The starting design was a 117-residue nanobody modelled against Immunity protein 70, which it met mainly through CDR2 and CDR3. The structures and binding effects described here, however plausible, were computed and not measured.

Target sequence: MAVGFSVDIFFYEAGHPDFLHSFFSTISYHTEPEGWGTKYPLLMQDLYFKKLNWKDAPEALRNVEEIRGVLNKLSPSEVVWDIENVSKQPPWKDKIPNKITSLANYHMIQGTIFLDLLKHALEKSAEYKVDVIIEKLGR

Starting nanobody, numbered sequentially along the chain: EVQLVESGGGLVQPGGSLRLSCVGSGRVVRRYAMGWYRQAPGQEPEFLARIIVGGTTYYADSVKGRFTISRDLAKSTVYLQMDYLKPEDTAVYYCNAFYMKTFEEAWGQGTQVTVSS

Predicted structure:
């Protein structure tokens, strides 16, 4: 079972739901000191819980680039697997591949980092005027 | 299995108030992000308010300042306090439970709110 960002016929797979949750947990922990969705509600509230209106995709793209800048300055060891339990460790906590150099590229699938999956979904959303949703795909 | 039962809907005059309740099974109210939506006939569902597991709340601009979401963990209940009601608030109101770690959600069957003279 996989989750990903869905825009019409395009699907940007992000893998297992708990890995996608850890991506958003890491963002919220390091960029939202006042709590989940207080700084980036387009991503952390609209997209996470329901859908991101395509008219908001340009602003959400700017949010992604701000987040990339913050995460790129942070060590992979600062990942937050579960913001509801910050002491919880990733299943592979002892083995971080050498290619993972910051939190900006910590979350990836098949060679593509989650920030870029999200960026591509948002670009398609703005281009095609179709909302972005997080969708589960049973395969 | 997650079960959600809304109550507290009814007929109220413009300017009036209502409090909706949503009772959740088991530990749902404690473990899930809880939310309220509404839907008027012929329209898409509209998000109103959410309370995250940690207690942070989020509101749609259309109801900010008039509606308040809260919860009582001991009673396994989420509330929507609705003040200064307008005819435009007429809709079926739905409770929603969203599990953030799996992106799974459940819905109640809804409760009707009618704001009319």

The binder's A33, R50, I52, F98 and M100 gathered around target F49. Nearby, binder K101 reached the acidic target residues D82 and E84, while binder F103 lay on a largely nonpolar patch. This design served as the initial running best.

Trial 1 combined the binder swaps R50V and F98V. R50 had hydrogen-bonded to target Q45 and leaned on F49, while F98 had touched target Y48 and F49. Predicted binding was far weaker, and the nanobody could not be placed reliably. The short valines probably left F49 poorly covered, although neither swap could be blamed alone.

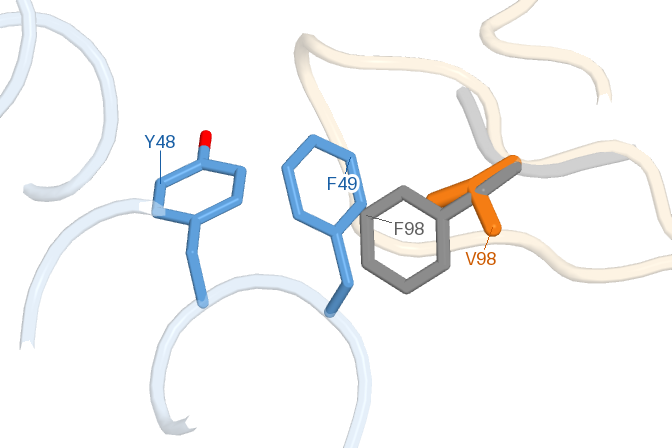
F98V is overlaid on the earlier pose, with the old side chain gray, the new one orange and target Y48 and F49 blue. In every panel, a dashed line is a polar contact in that particular model; the text counts only contacts that most of the models share.

Trial 2 made K101R in CDR3, where lysine had rested against target H21 and formed salt bridges with D82 and E84. The swap was computed to be unfavorable. Arginine kept H21 and D82 but exchanged the E84 bridge for one with target D18, and came close to target K88. Repulsion from that lysine may have contributed.

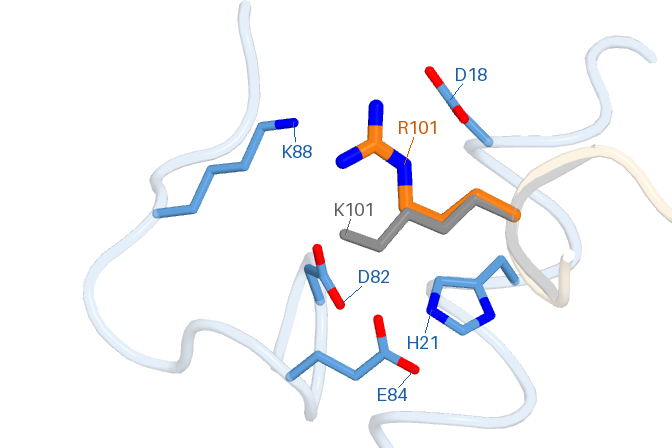
K101R is shown with target D18, H21, D82, E84 and K88.

In trial 3, R50M alone replaced the CDR2 arginine that met target Q45 and F49. Predicted binding was much weaker, with no dependable pose. Methionine is long and flexible but lacks arginine's hydrogen-bond donors, which suggested that nonpolar contact alone was insufficient here.

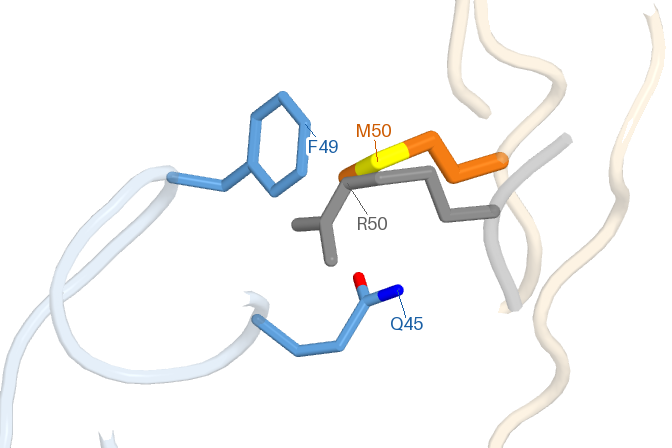
R50M is shown beside target Q45 and F49.

Trial 4 introduced F103K in CDR3, whose ring had lain against target P17, L20, Y48 and I134. This was computed to be highly unfavorable, and the binding geometry became uncertain. A charged, flexible chain was probably a poor substitute for a ring on this hydrophobic surface.

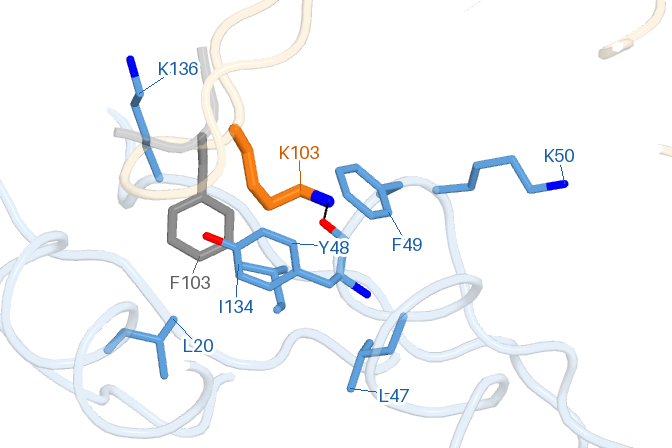
F103K appears among target residues including L20, Y48, I134 and K136.

Trial 5 tested M100I in CDR3. Methionine had touched target W36, Y48 and F49, with a backbone hydrogen bond to Y48. Predicted binding weakened. Isoleucine met only target H21 and Y48, and its neighbors rearranged: binder F98 traded target Y48 for K50, and binder F103 traded L20 and Y48 for V3. Branching near the backbone may have disturbed the loop's fit.

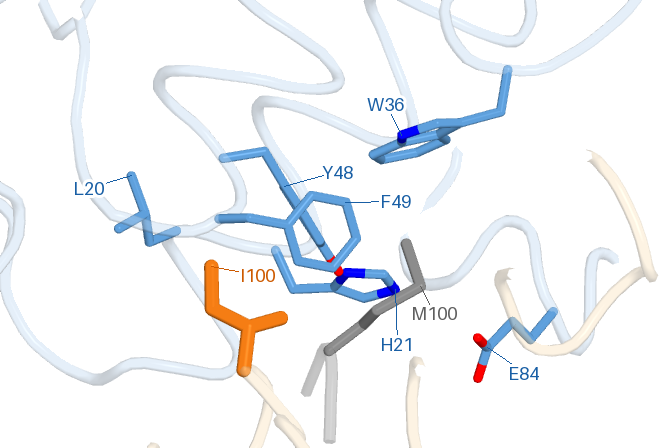
M100I is shown with target H21, W36, Y48, F49 and nearby residues.

Trial 6 paired T102S with F103G in CDR3. T102 had only grazed target P17 and K136, whereas F103 had covered the nonpolar patch. The pair was computed to be very unfavorable and gave no trustworthy pose. Loss of the ring was a likely cause, perhaps with added loop flexibility, but the swaps were not separated.

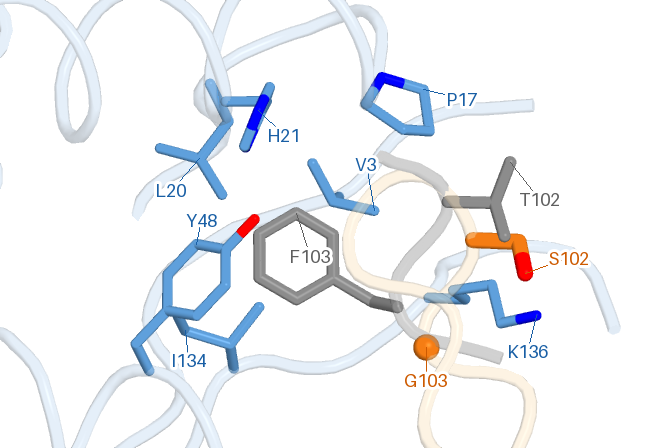
T102S and F103G are drawn near target P17, L20, Y48, I134 and K136.

Trial 7 made R50S at the binder position that engaged target Q45 and F49. Predicted binding was far weaker, and no convincing complex emerged. Serine can form hydrogen bonds, but it was probably too short to reach Q45 while covering F49.

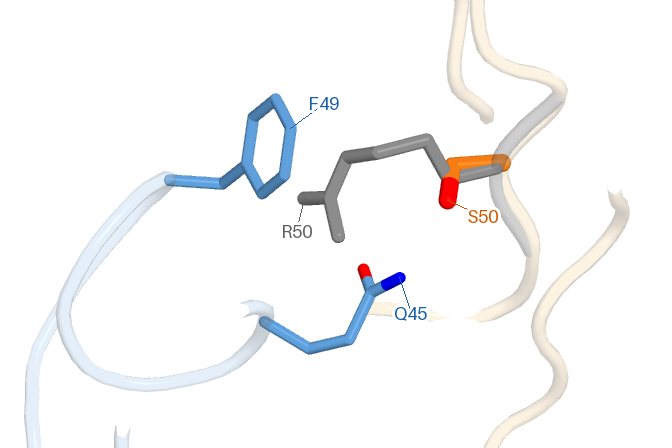
R50S is overlaid on the earlier pose beside target Q45 and F49.

Trial 8 joined I52F in CDR2 with M100E. Both original residues had touched target F49, and M100 had also met W36 and Y48. The combination was computed to be strongly unfavorable, leaving the pose unresolved. Burying a carboxylate among aromatic rings could have been costly, as could the extra bulk at binder position 52.

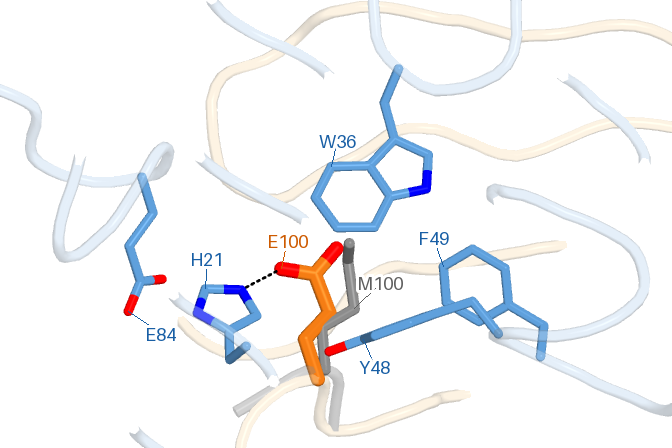
M100E is shown with target H21, W36, Y48, F49 and E84.

In trial 9, K101D replaced nothing but the charge and length of one side chain only after another swap had been examined, so the edit here was F103I, at the ring lying on target P17, L20, Y48 and I134. Predicted binding was much weaker, with no reliable placement. Hydrophobicity alone seemed inadequate, and the patch probably needed phenylalanine's reach and flat face.

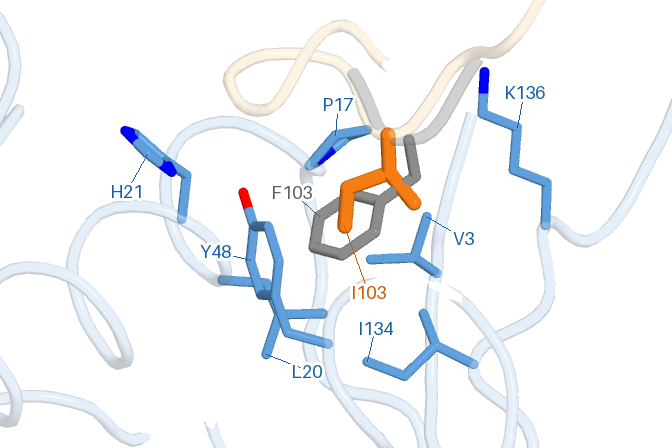
F103I is drawn with target residues including P17, L20, Y48 and I134.

Trial 10 made K101D at the lysine that touched target H21 and bridged to D82 and E84. The swap was computed to be highly unfavorable. Aspartate retained H21 and formed a backbone-to-backbone hydrogen bond with target D18, but the salt bridges vanished and its negative charge sat near D82. Together with K101R, this suggested that both the charge and the shape of lysine mattered.

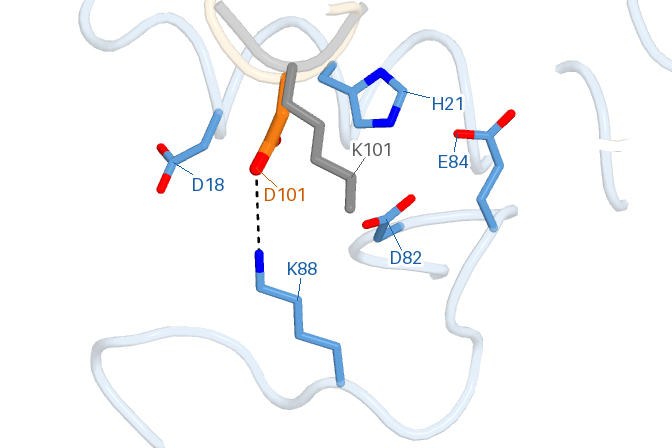
K101D appears beside target D18, H21, D82, E84 and K88.

Trial 11, still built on the starting design, made Y58R in CDR2, where tyrosine had rested on target P41 and Q45. Predicted binding was stronger, and the variant became the running best. Arginine preserved those contacts and added a salt bridge with target D46, a plausible source of the gain. The pose also shifted: binder M100 left target W36 and gained L20 and H21, binder F98 moved from Y48 to K50, and binder V53 lost E84.

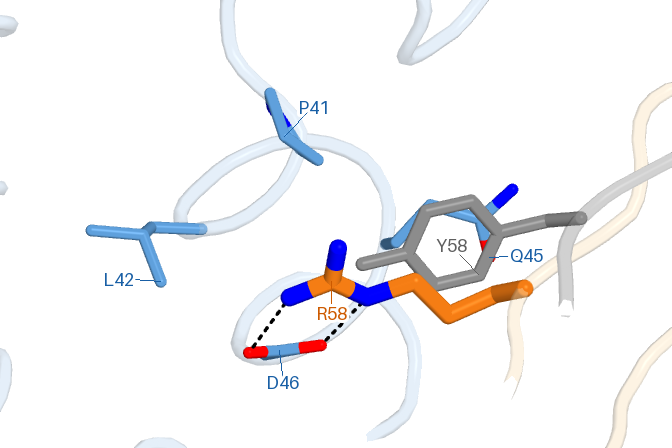
Y58R is shown with target P41, L42, Q45 and D46.

Trial 12 combined G54L in CDR2 with Y99R in CDR3. G54 had made no lasting contact, and Y99 had only brushed target E84. The pair was computed to be favorable, and both swaps joined Y58R in the running best. L54 settled against target W36, I83 and E84, and binder V53 regained E84, while R99 found no consistent partner. The added leucine packing offered a likely explanation, although a contribution from R99 could not be excluded.

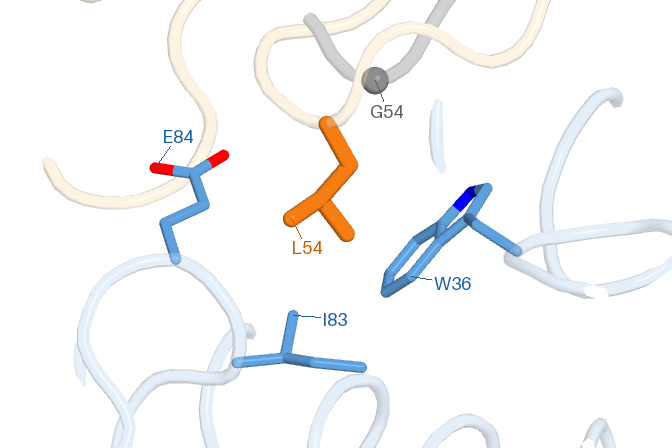
G54L is drawn beside target W36, I83 and E84.

Trial 13 applied R50D and R58H. In the running best, R50 had hydrogen-bonded to the backbone and side chain of target Q45 and touched F49, while R58 had met Q45 and bridged to D46. Predicted binding was weaker. Both new residues hydrogen-bonded to Q45, and H58 also bonded to the backbone of target W36. These bonds apparently did not make up for losing the D46 bridge and R50's contact with F49.

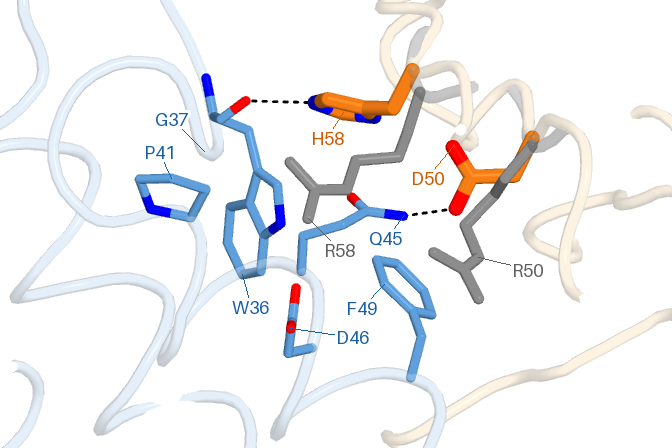
R50D and R58H are shown with target W36, G37, P41, Q45, D46 and F49.

Trial 14 paired I52F with F103L. I52 had touched target W36 and F49, and F103 by then lay among target M1, V3, P17, K50, I134, E135 and K136. The result was computed to be very unfavorable. L103 retained only V3, P17 and K136. F52 added target Y48, but binder R50 lost a hydrogen bond to Q45 and binder L54 lost W36. Reduced coverage at position 103 and crowding at position 52 may both have contributed.

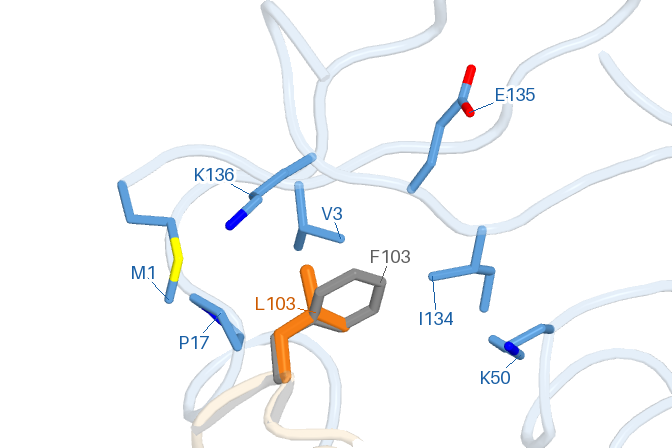
F103L appears among target M1, V3, P17, K50, I134, E135 and K136.

Trial 15 tested I52L at the binder residue lying against target W36 and F49. Predicted binding was essentially unchanged, and the running best kept isoleucine. Leucine made the same contacts, although binder L54 lost target W36 and I83. The position seemed to tolerate an aliphatic side chain of similar size.

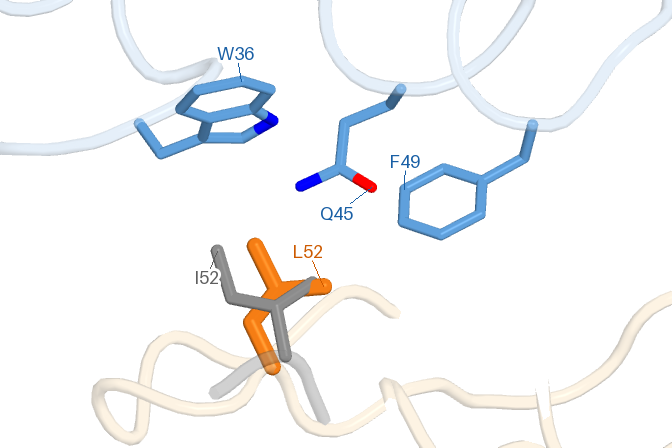
I52L is shown with target W36, Q45 and F49.

Trial 16 combined R50Y with L54F. R50 had engaged target Q45 and F49, and L54 had touched target W36, I83 and E84. Predicted binding was far weaker than for the running best. F54 kept leucine's partners, and Y50 still touched F49 and bonded to the Q45 backbone, but the bond to the Q45 side chain was gone. That loss or the bulk of the new rings may have mattered, though the contacts did not fully explain so large a decline.

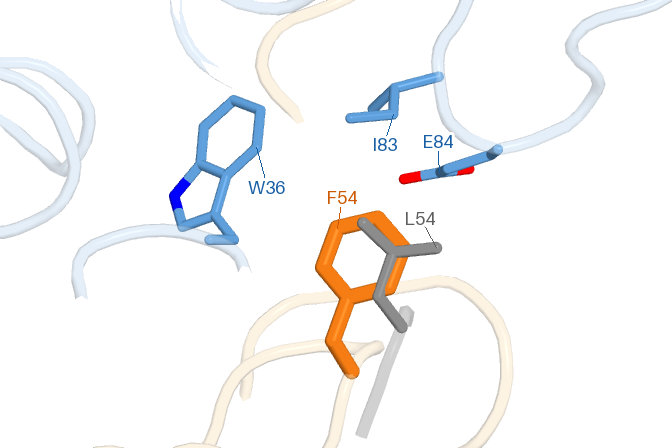
L54F is drawn with target W36, I83 and E84.

The best design overall came from trial 12 and carried G54L, Y58R and Y99R. Its predicted binding was far stronger than that of the starting design, and its interface was modelled with confidence.

Final sequence: EVQLVESGGGLVQPGGSLRLSCVGSGRVVRRYAMGWYRQAPGQEPEFLARIIVLGTTRYADSVKGRFTISRDLAKSTVYLQMDYLKPEDTAVYYCNAFRMKTFEEAWGQGTQVTVSS

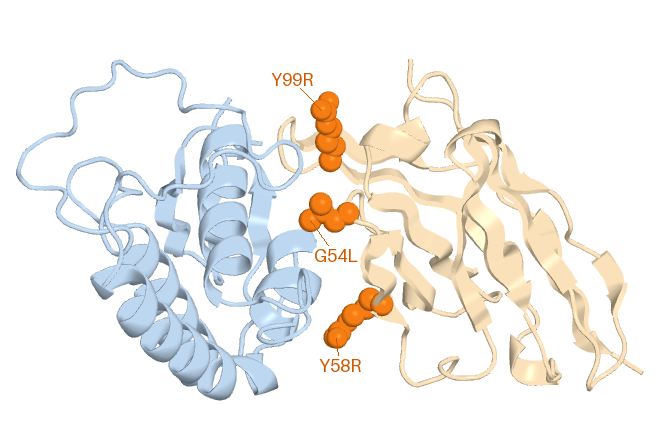
The whole final complex is shown with the target pale blue, the binder pale orange and the side chains changed by G54L, Y58R and Y99R as orange spheres.

The predictions favored a binder that covered target W36, Y48 and F49 with nonpolar side chains and matched the polar groups around them. In CDR2, this meant arginine at 50 to bond with target Q45 while touching F49, a medium aliphatic residue at 52, and arginine at 58 to reach target D46. Leucine at 54 extended the packing, although it was introduced only together with Y99R. In CDR3, the preferred residues were unbranched methionine at 100, lysine at 101 facing target D82 and E84, and phenylalanine at 103 beside target P17 and I134. Binder F98 also lay on F49 but was never changed alone. The predictions argued against replacing R50, putting an acid at 101, or giving up the ring at 103, even for another hydrophobic residue. Less certainly, because the evidence came from paired swaps, they also argued against an acid at 100 and aromatic bulk at 52 or 54.